# Fitting a nanobody to a T9SS sorting domain protein

A valine sits between an aspartate and a lysine on a strand of our target, offering a small hydrophobic foothold in polar surroundings. The target is a T9SS type A sorting domain-containing protein from an Ignavibacteria bacterium, and the binder is a 117-residue nanobody. All structures here are predicted, and every statement about binding comes from assessing their interfaces by computation, not from measurement.

Target sequence: MTSGIYSYRLKQIDINGNFQYFNFNNDVSIGIPSKFEVYQNYPNPFNPSTKISFDLPIDGNVNVTVFDLSGKEIVKLINDVKTAGYYTIDFNASNLSSGIYFYRIIAGNFTATKKMTLIK

Starting nanobody: DVQLVESGGGVVQPGGSLRLSCVASGYTSGISYMGWYRQAPGKEREKVAHIFRSGRTEYADSAKGRFTISRDESKNTVYLQMNSLRPEDTAAYYCRAIPRGRHKDYWGQGTLVTVSS

Modelled complex:
């Protein structure tokens, strides 16, 4: 029965050249994003935890890295293959000082950077 | 759940060839990535080759020109054709599958490849 829910969606996707976006049936109402989008973390300002969300329209390697104000890399939150979909990452900054931080997401040819503010 | 079963490993002389197979079963309709990884004794597991639903392939530098990944969607199977094998290719080879839009990965149990002179 896997075909009835998920394979219907697979049959509508041209695996070798074209993406078509559609919602999952039934158990999950999830489509494939139409574009790359990186959202402002929430909460912001945060203490000490926040959520970072992004939309990934293609499969591929994804890098999500946090930097401090001086541009120093603090942590890599993701550095792995991800499939097209909607993502939310938990970030815990308990060991960091109050201040301004940046998160950068690189996915293939897409890049975006956002600022986040830690107030302890 | 998805289950992955690798096969085709074995012992081969340097310069020889092997073809690995990974058969996916269970809930396979959402899989959009399949890849081969290997782990030699005392080393970290490393990427070898992977294929996306689009048909796009990527290879580790150590595999380029010698290994070819391919997929037979009718059989839910991915293959790794390994040519010109070298002793440094000796490792356990693992199949990985990732459903679209999920964070959960599936891994096979591995198949051993030994290249010995």
């Amino acid at each position: 029965m896997t075909s009835g829910i998920y394979s219907y969606r697979l049959k509508q996707i041209d695996i070798n050249g074209n993406f078509q976006y559609f919602n999952f049936n039934n158990d999950v109402s999830i489509g494939i994003p139409s574009k790359f989008e990186v959202y402002q973390n929430y909460p912001n300002p945060f203490n000490p935890s926040t959520k970072i969300s992004f939309d990934l329209p293609i499969d591929g390697n994804v890098n999500v890295t946090v930097f401090d104000l001086s541009g120093k890399e603090i942590v890599k939150l993701i550095n792995d293959v991800k499939t097209a979909g909607y993502y939310t990452i938990d970030f815990n900054a308990s060991n960091l000082s109050s201040g301004i931080y940046f998160y950068r997401i690189i996915a293939g040819n897409f890049t975006a950077t956002k600022k986040m503010t830690l107030i302890k | 759940d998805v289950q992955l079963v690798e096969s085709g490993g074995g012992v081969v002389q340097p310069g020889g060839s092997l073809r690995l197979s990974c058969v996916a079963s269970g809930y396979t309709s959402g899989i959009s990535y399949m890849g081969w990884y290997r782990q030699a004794p005392g080393k970290e597991r490393e990427k070898v080759a992977h294929i996306f639903r689009s048909g796009r392939t990527e290879y580790a530098d150590s595999a380029k020109g010698r290994f070819t990944i391919s997929r037979d969607e009718s059989k839910n199977t991915v293959y790794l054709q390994m040519n010109s094998l070298r002793p440094e290719d000796t490792a356990a080879y693992y199949c990985r599958a990732i459903p679209r839009g999920r964070h959960k990965d599936y891994w096979g149990q591995g198949t051993l490849v030994t290249v010995s002179s």

Numbering runs sequentially along each chain, without an antibody numbering scheme. The valine is the target's Val81, and the nanobody initially packs against it with Tyr33 in CDR1, Phe52 in CDR2 and Ile98 in CDR3. Nearby, binder Arg96 and Arg100 form salt bridges with target Asp80 and Asp59, respectively.

Every substitution is made in the nanobody. Each candidate is compared with the baseline, the best design so far.

## H103F

What happens when a CDR3 histidine becomes phenylalanine?

Prediction: The candidate ranks about the same. His103 packs against the target's Tyr87, and Phe103 reaches both Tyr86 and Tyr87. However, the pose shifts and framework Lys47 loses its hydrogen bond to target Asn61, so gain and loss may cancel. His103 stays.

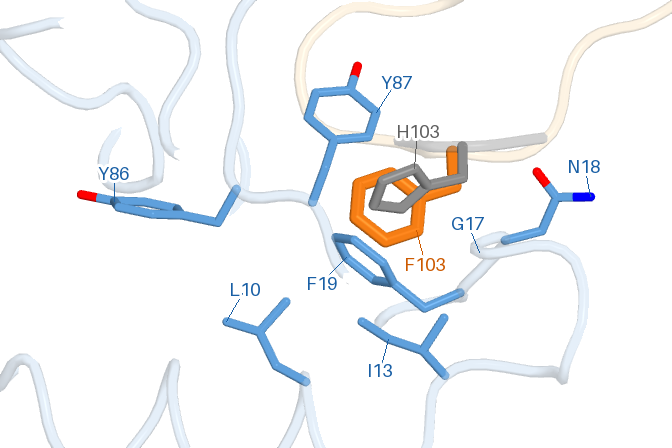
H103F near target Tyr86 and Tyr87, with the old binder laid onto the new pose: old side chain gray, new one orange, target residues blue. The close-ups each come from a single predicted structure, whose polar contacts are dashed; the description keeps to bonds found in a majority of the models.

## Y27K+I98L

How does a lysine in CDR1 combine with a leucine in CDR3?

Prediction: This pair ranks higher. Position 27 has no persistent target contact before or after, while Leu98 packs on target Val81 and Thr83 just as isoleucine does. The pose shifts, and Lys47 lets go of target Asn61. Leucine's different branching may fit better, but the contacts do not explain the gain. Both substitutions enter the baseline.

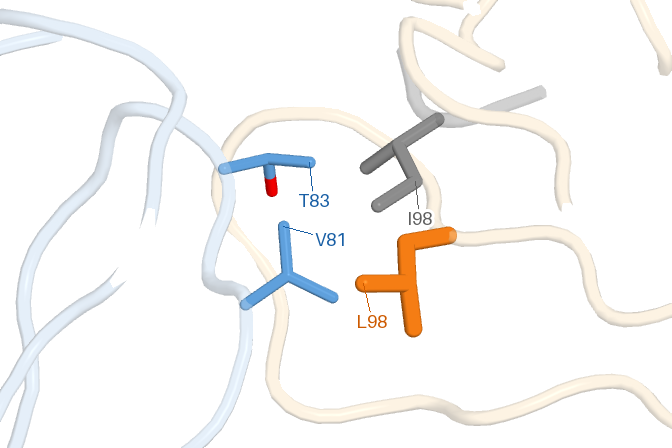
I98L beside target Val81 and Thr83.

## H50I+L98R+P99L

What about isoleucine in CDR2, with arginine and leucine in CDR3?

Prediction: Binding is expected to be much weaker, and no reliable pose emerges. In the baseline, His50 and Leu98 pack on target Val81, and Pro99's backbone hydrogen-bonds to target Thr83. Putting a charge against the valine may be costly, though any of these changes could contribute.

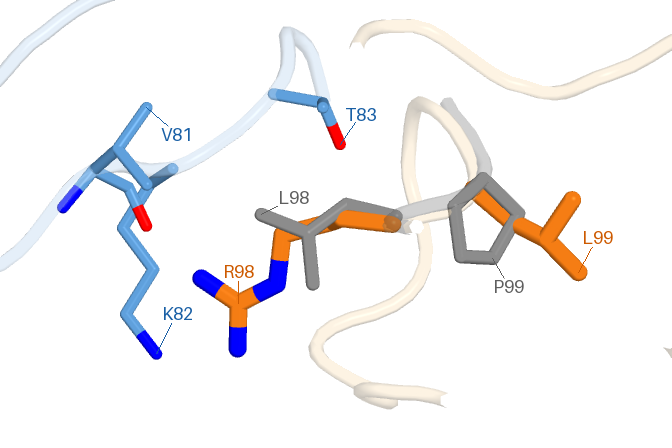
L98R and P99L laid onto the earlier pose, near target Val81, Lys82 and Thr83.

## S32K+Y33L+G101L

How does the nanobody respond to lysine and leucine in CDR1 and another leucine in CDR3?

Prediction: It ranks far lower, with its placement uncertain. Baseline Ser32 grazes target Asp59 and Thr83, Tyr33 packs on Val81, and Gly101 makes a backbone-to-backbone hydrogen bond with target Ala84. Such close approaches often suit glycine, so leucine may crowd the loop.

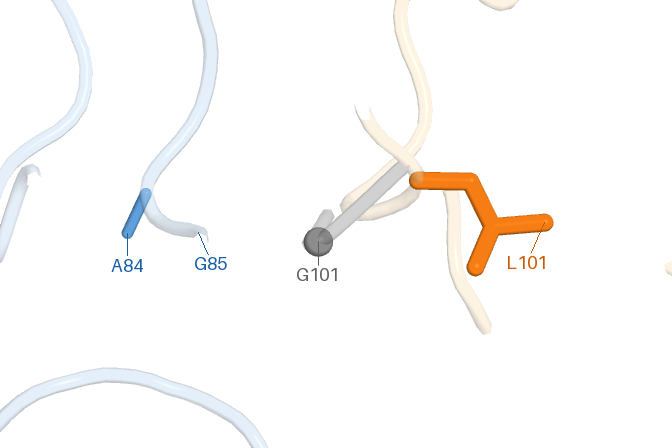
G101L laid onto the earlier pose, beside target Ala84 and Gly85.

## F52L+R96K+P99S

What follows from changing a CDR2 ring along with a CDR3 arginine and proline?

Prediction: Predicted binding is far weaker, with no dependable pose. The candidate alters Phe52's packing on target Asp59, Gly60 and Val81, Arg96's salt bridge to Asp80, and the proline whose backbone bonds to Thr83. A smaller packing surface and a looser loop are both plausible costs.

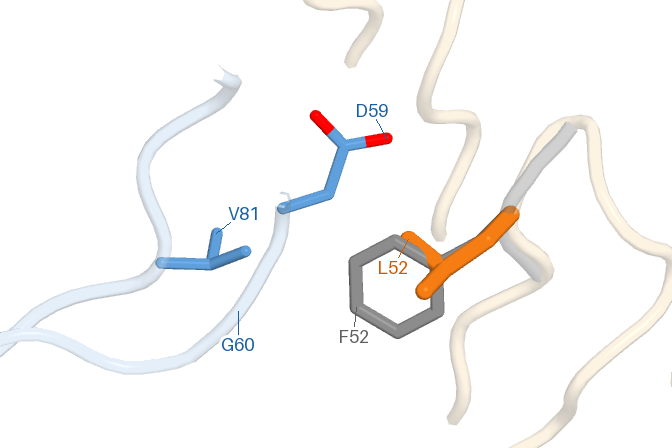
F52L laid onto the earlier pose, against target Asp59, Gly60 and Val81.

## S32N+P99Q+G101Q

How do amide side chains fare in CDR1 and CDR3?

Prediction: They rank lower, and the complex cannot be modelled confidently. Ser32 only brushes the target, while Pro99 and Gly101 bond to its Thr83 and Ala84 through their backbones. Glutamines may change the loop shape that presents those backbone atoms.

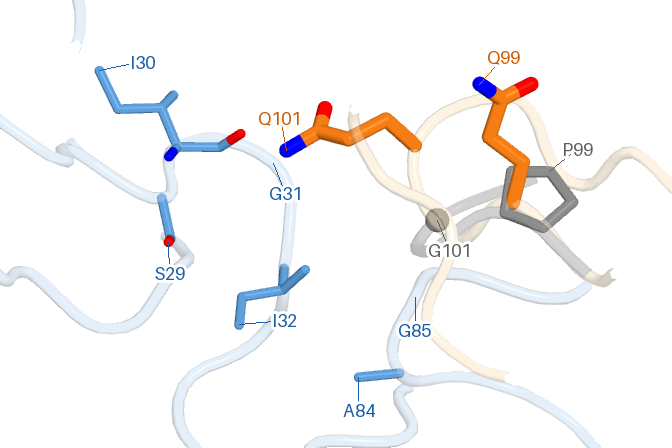
G101Q and P99Q laid onto the earlier pose, near target Ser29 to Ile32, Ala84 and Gly85.

## L98K+H103L

What if CDR3 gains a lysine at one position and a leucine at another?

Prediction: The ranking drops sharply, and no convincing pose appears. Lysine brings charge to where Leu98 packs on target Val81 and Thr83. Leucine's side chain cannot hydrogen-bond to the target's Tyr86 backbone as His103 does, and it has no ring to lay against Tyr87. Either could matter.

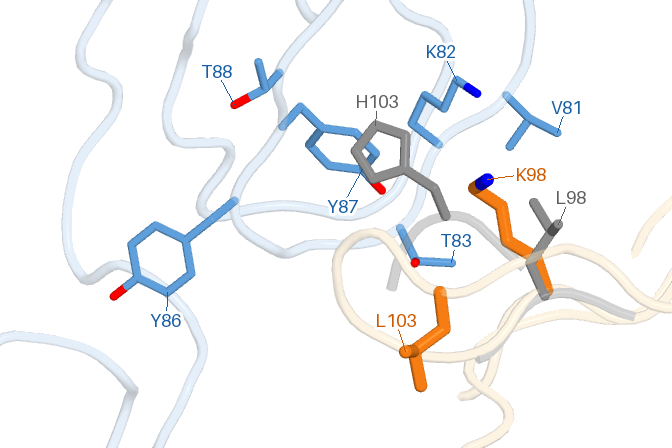
H103L and L98K laid onto the earlier pose, along target Val81 to Thr83 and Tyr86 to Thr88.

## Y33I

What does exchanging a CDR1 tyrosine for isoleucine do?

Prediction: Predicted binding is stronger. Tyr33 packs on target Val81, whereas Ile33 packs on Asp59 and Thr83 in a shifted pose. Phe52 loses contact with target Gly60, and Leu98 and Pro99 lose their packing and hydrogen bond to Thr83. The compact, branched side chain presumably seats well enough to offset those losses. Y33I joins the baseline.

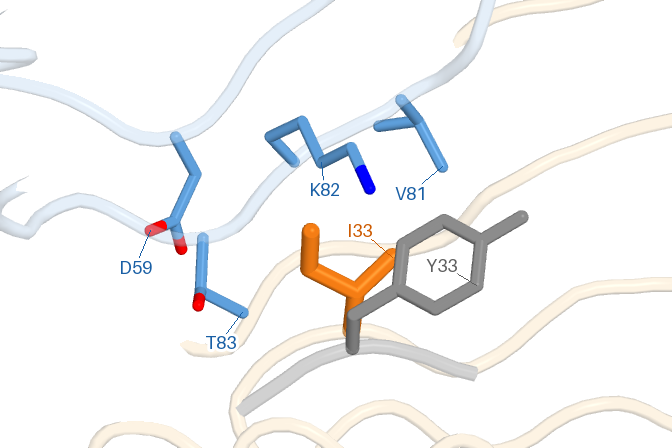
Y33I near target Asp59, Val81, Lys82 and Thr83, with the old binder laid onto the new pose.

## S32A+I33G+F52L

What comes of smaller side chains in CDR1 and CDR2?

Prediction: This candidate falls far below the baseline and has no trustworthy pose. Besides trimming the lightly engaged Ser32, it removes Ile33's packing on target Asp59 and Thr83 and shrinks Phe52, which covers Asp59 and Val81. Too little may remain to fill the interface.

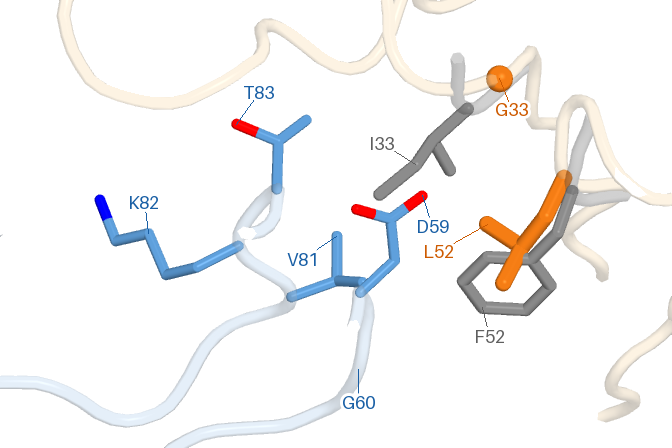
F52L and I33G laid onto the earlier pose, near target Asp59, Gly60 and Val81 to Thr83.

## S32A+L98Y+H103N

How does alanine in CDR1 work with tyrosine and asparagine in CDR3?

Prediction: Much weaker binding is predicted, with the docking left unresolved. Ser32 and His103 touch the target only lightly in this baseline, but Leu98 packs on target Val81. A bulky tyrosine there is one suspect, though its effect is not isolated.

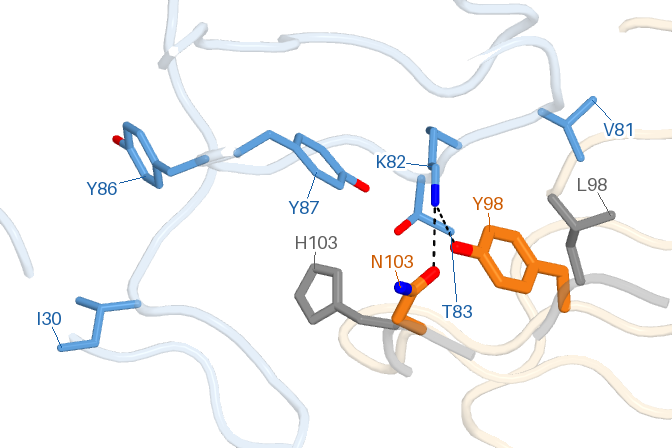
L98Y and H103N near target Val81 to Thr83, Tyr86 and Tyr87.

## R96K+R100V

What happens when these CDR3 arginines become lysine and valine?

Prediction: The pair ranks much lower. Lys96 keeps the salt bridge to target Asp80, but Val100 merely grazes Thr83, whereas Arg100 packs on target Ile32. In the shifted pose, framework Tyr37 and Lys47 hydrogen-bond to target Asp80 and Asn61, and binder Asp105 moves clear of Asp80's like charge. These apparent gains are not enough, perhaps because the loop loses its reach.

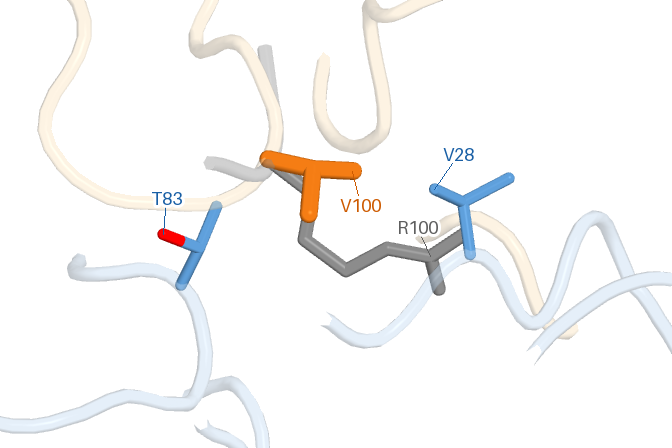
R100V near target Val28 and Thr83, with the old binder laid onto the new pose.

## L98F+P99A+G101F

What do phenylalanines and an alanine bring to CDR3?

Prediction: Modelled binding is far weaker. Phe98 adds target Thr83 to the Val81 contact, and Ala99 skims Thr83 as proline does. Phe101 packs on target Gly31 and Ile32, whereas glycine brushes Val28 and Ile30. Binder Asp105 also moves away from Asp80. These contacts do not account for the drop.

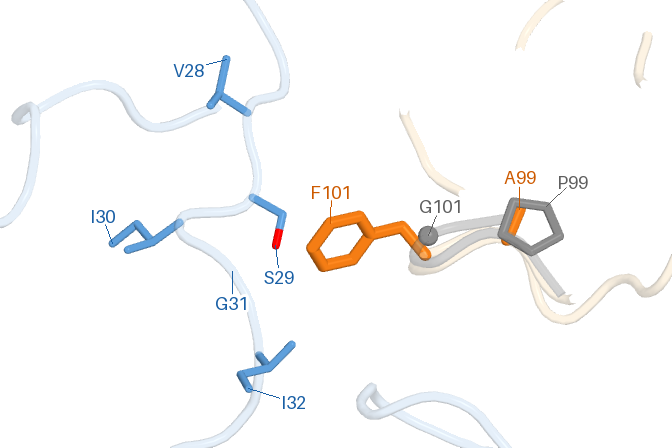
G101F and P99A near target Val28 to Ile32.

## L98S+R100K

How do serine and lysine compare with the CDR3 leucine and arginine?

Prediction: They rank far lower. Lys100 still packs on target Ile32, but Ser98 gives up Val81 and only grazes Thr83. The pose shifts, again bringing Tyr37 to target Asp80 and Lys47 to Asn61 while drawing Asp105 away from Asp80. Lost hydrophobic cover on the valine is a plausible cause.

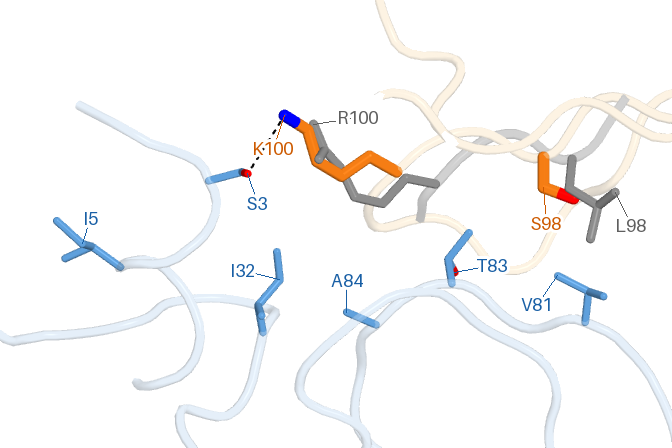
R100K and L98S near target Ile32, Val81, Thr83 and Ala84.

## S32N+F52R+G101L

What if each CDR receives one substitution?

Prediction: Expected binding weakens greatly, and no pose can be trusted. Ser32 and Gly101, both in glancing contact, become larger, while arginine replaces the ring packing on target Asp59 and Val81. Crowding or lost packing could be responsible.

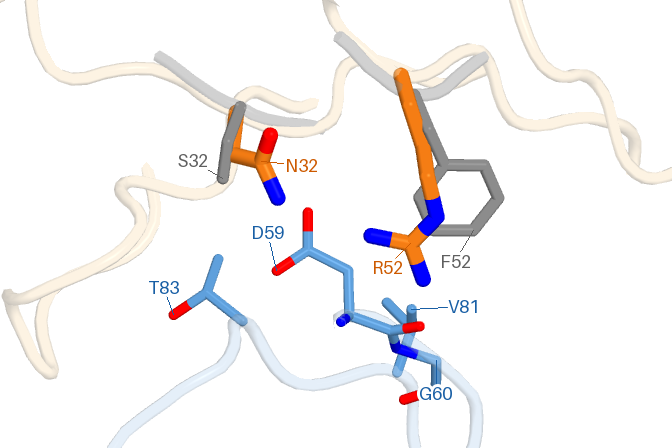
F52R and S32N laid onto the earlier pose, near target Asp59, Gly60, Val81 and Thr83.

## E58Y

What is the effect of tyrosine in place of a CDR2 glutamate?

Prediction: On its own, it ranks much lower. Glu58 hydrogen-bonds to target Asn61, while Tyr58 only packs against it, and the pose moves. The asparagine's amide appears to favor a well-placed polar partner over a ring.

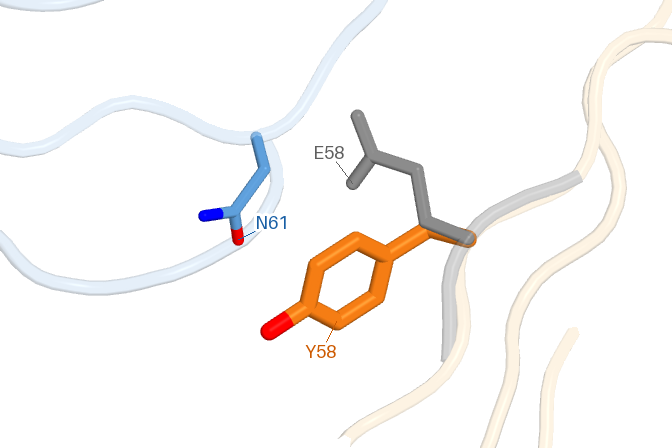
E58Y beside target Asn61, with the old binder laid onto the new pose.

## F52Y+E58Q+L98P

How do tyrosine and glutamine in CDR2 combine with proline in CDR3?

Prediction: The candidate ranks far lower and yields no reliable complex. It adds a hydroxyl to the ring on target Asp59 and Val81, neutralizes Asn61's partner, and replaces the leucine on Val81. Proline may also distort CDR3, but the effects cannot be separated.

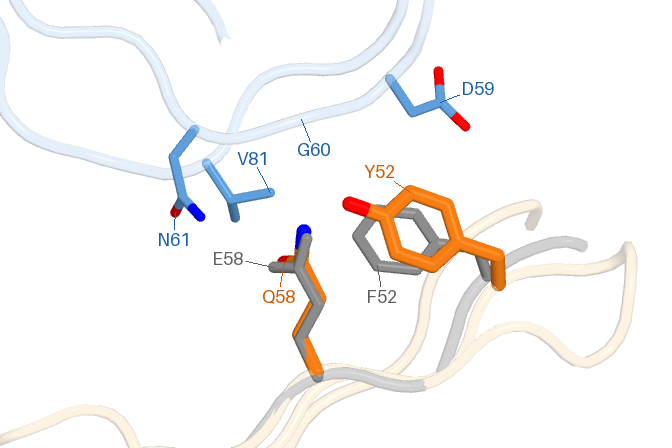
F52Y and E58Q laid onto the earlier pose, near target Asp59 to Asn61 and Val81.

## G30L+P99A+K104D

What about leucine in CDR1, with alanine and aspartate in CDR3?

Prediction: Stronger binding is predicted. Positions 30 and 104 make no lasting target contact before or after. Ala99's backbone hydrogen-bonds to target Thr83, which proline only brushes in the baseline. His103 gains hydrogen bonds to target Thr83 and Tyr87 and packs on Gly85.

CDR3 seems to settle more closely along the target. P99A also appears in an earlier, much lower-ranked candidate, so credit belongs to the combination, and all three substitutions are kept.

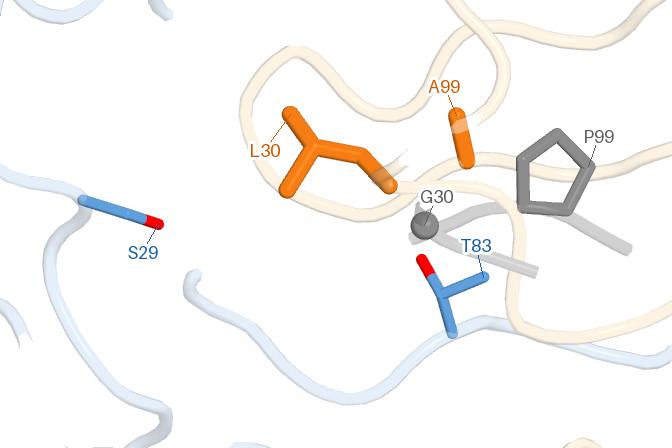
P99A and G30L, with target Ser29 and Thr83.

## F52R

What does arginine at this CDR2 position do by itself?

Prediction: Predicted binding is much weaker. Phe52 packs on target Asp59 and Val81. Arg52 instead hydrogen-bonds to Asp59's backbone in a shifted pose, forming no salt bridge despite the nearby acid. This spot seems to favor a nonpolar face.

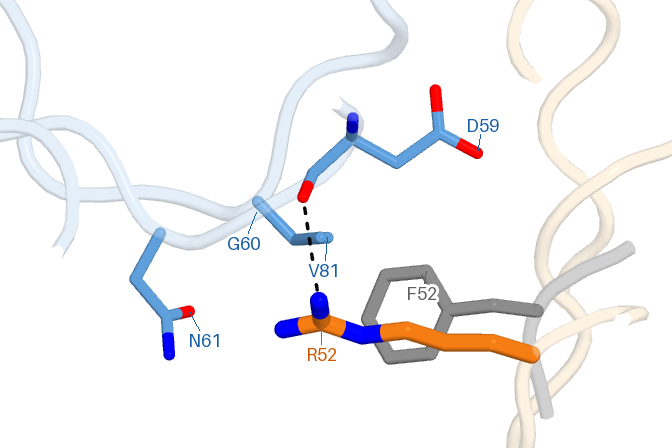
F52R near target Asp59 to Asn61 and Val81.

## S32G+R56G

How do glycines in CDR1 and CDR2 fare?

Prediction: The pair ranks lower. Baseline Ser32 now hydrogen-bonds to target Asp59, and Arg56 bonds to that residue's backbone. Both bonds disappear: Gly32 just grazes Asp59 and Thr83, and Gly56 makes no stable contact. Ile33 gains packing on target Lys82 as the pose shifts, apparently too little to compensate.

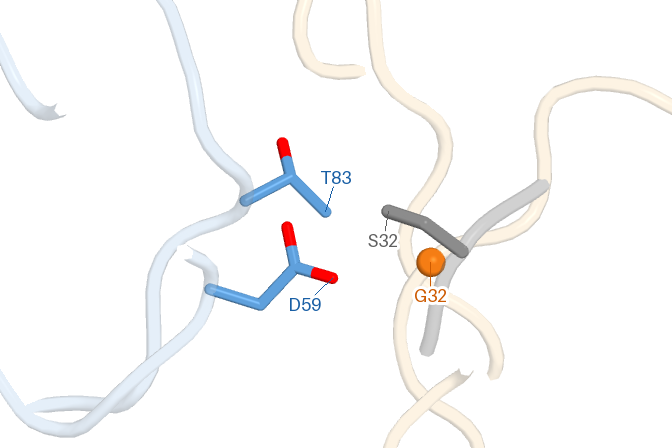
S32G beside target Asp59 and Thr83.

## What this target favors

The best design carries Y27K+G30L+Y33I+I98L+P99A+K104D. It ranks far higher than the starting nanobody, with a moderately confident predicted interface.

Final nanobody: DVQLVESGGGVVQPGGSLRLSCVASGKTSLISIMGWYRQAPGKEREKVAHIFRSGRTEYADSAKGRFTISRDESKNTVYLQMNSLRPEDTAAYYCRALARGRHDDYWGQGTLVTVSS

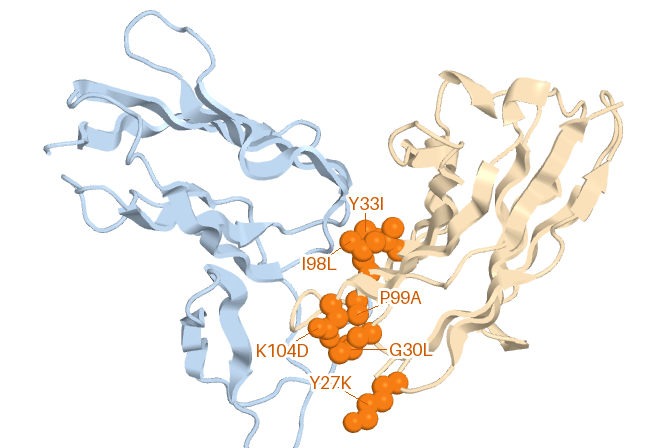
The whole final complex, with the target pale blue, the binder pale orange and side chains that differ from the start as orange spheres.

The predictions favor close, mostly nonpolar packing around target Val81, supplied by binder Ile33, His50, Phe52 and Leu98. Single substitutions support isoleucine over tyrosine at 33 and phenylalanine over arginine at 52. Leucine is the best-supported choice at 98, although alternatives appear only in combinations.

Around that core, the models favor polar partners. Binder Ser32, Arg56 and Arg100 engage target Asp59, Glu58 hydrogen-bonds to Asn61, and Arg96 pairs with Asp80. Along CDR3, Ala99's backbone bonds to target Thr83, Arg100's long side chain packs on target Ile32 and Thr83, and His103 combines packing and hydrogen bonding from Thr83 to Tyr87.

The clearest things to avoid are arginine at binder position 52 and tyrosine at 58. Combined substitutions also argue, less directly, against charged, very small or aromatic residues at 98, bulk at 101, and stripping away Asp59's partners. Extra contacts do not guarantee stronger predicted binding: the favored design keeps the valine covered and its polar neighbors paired.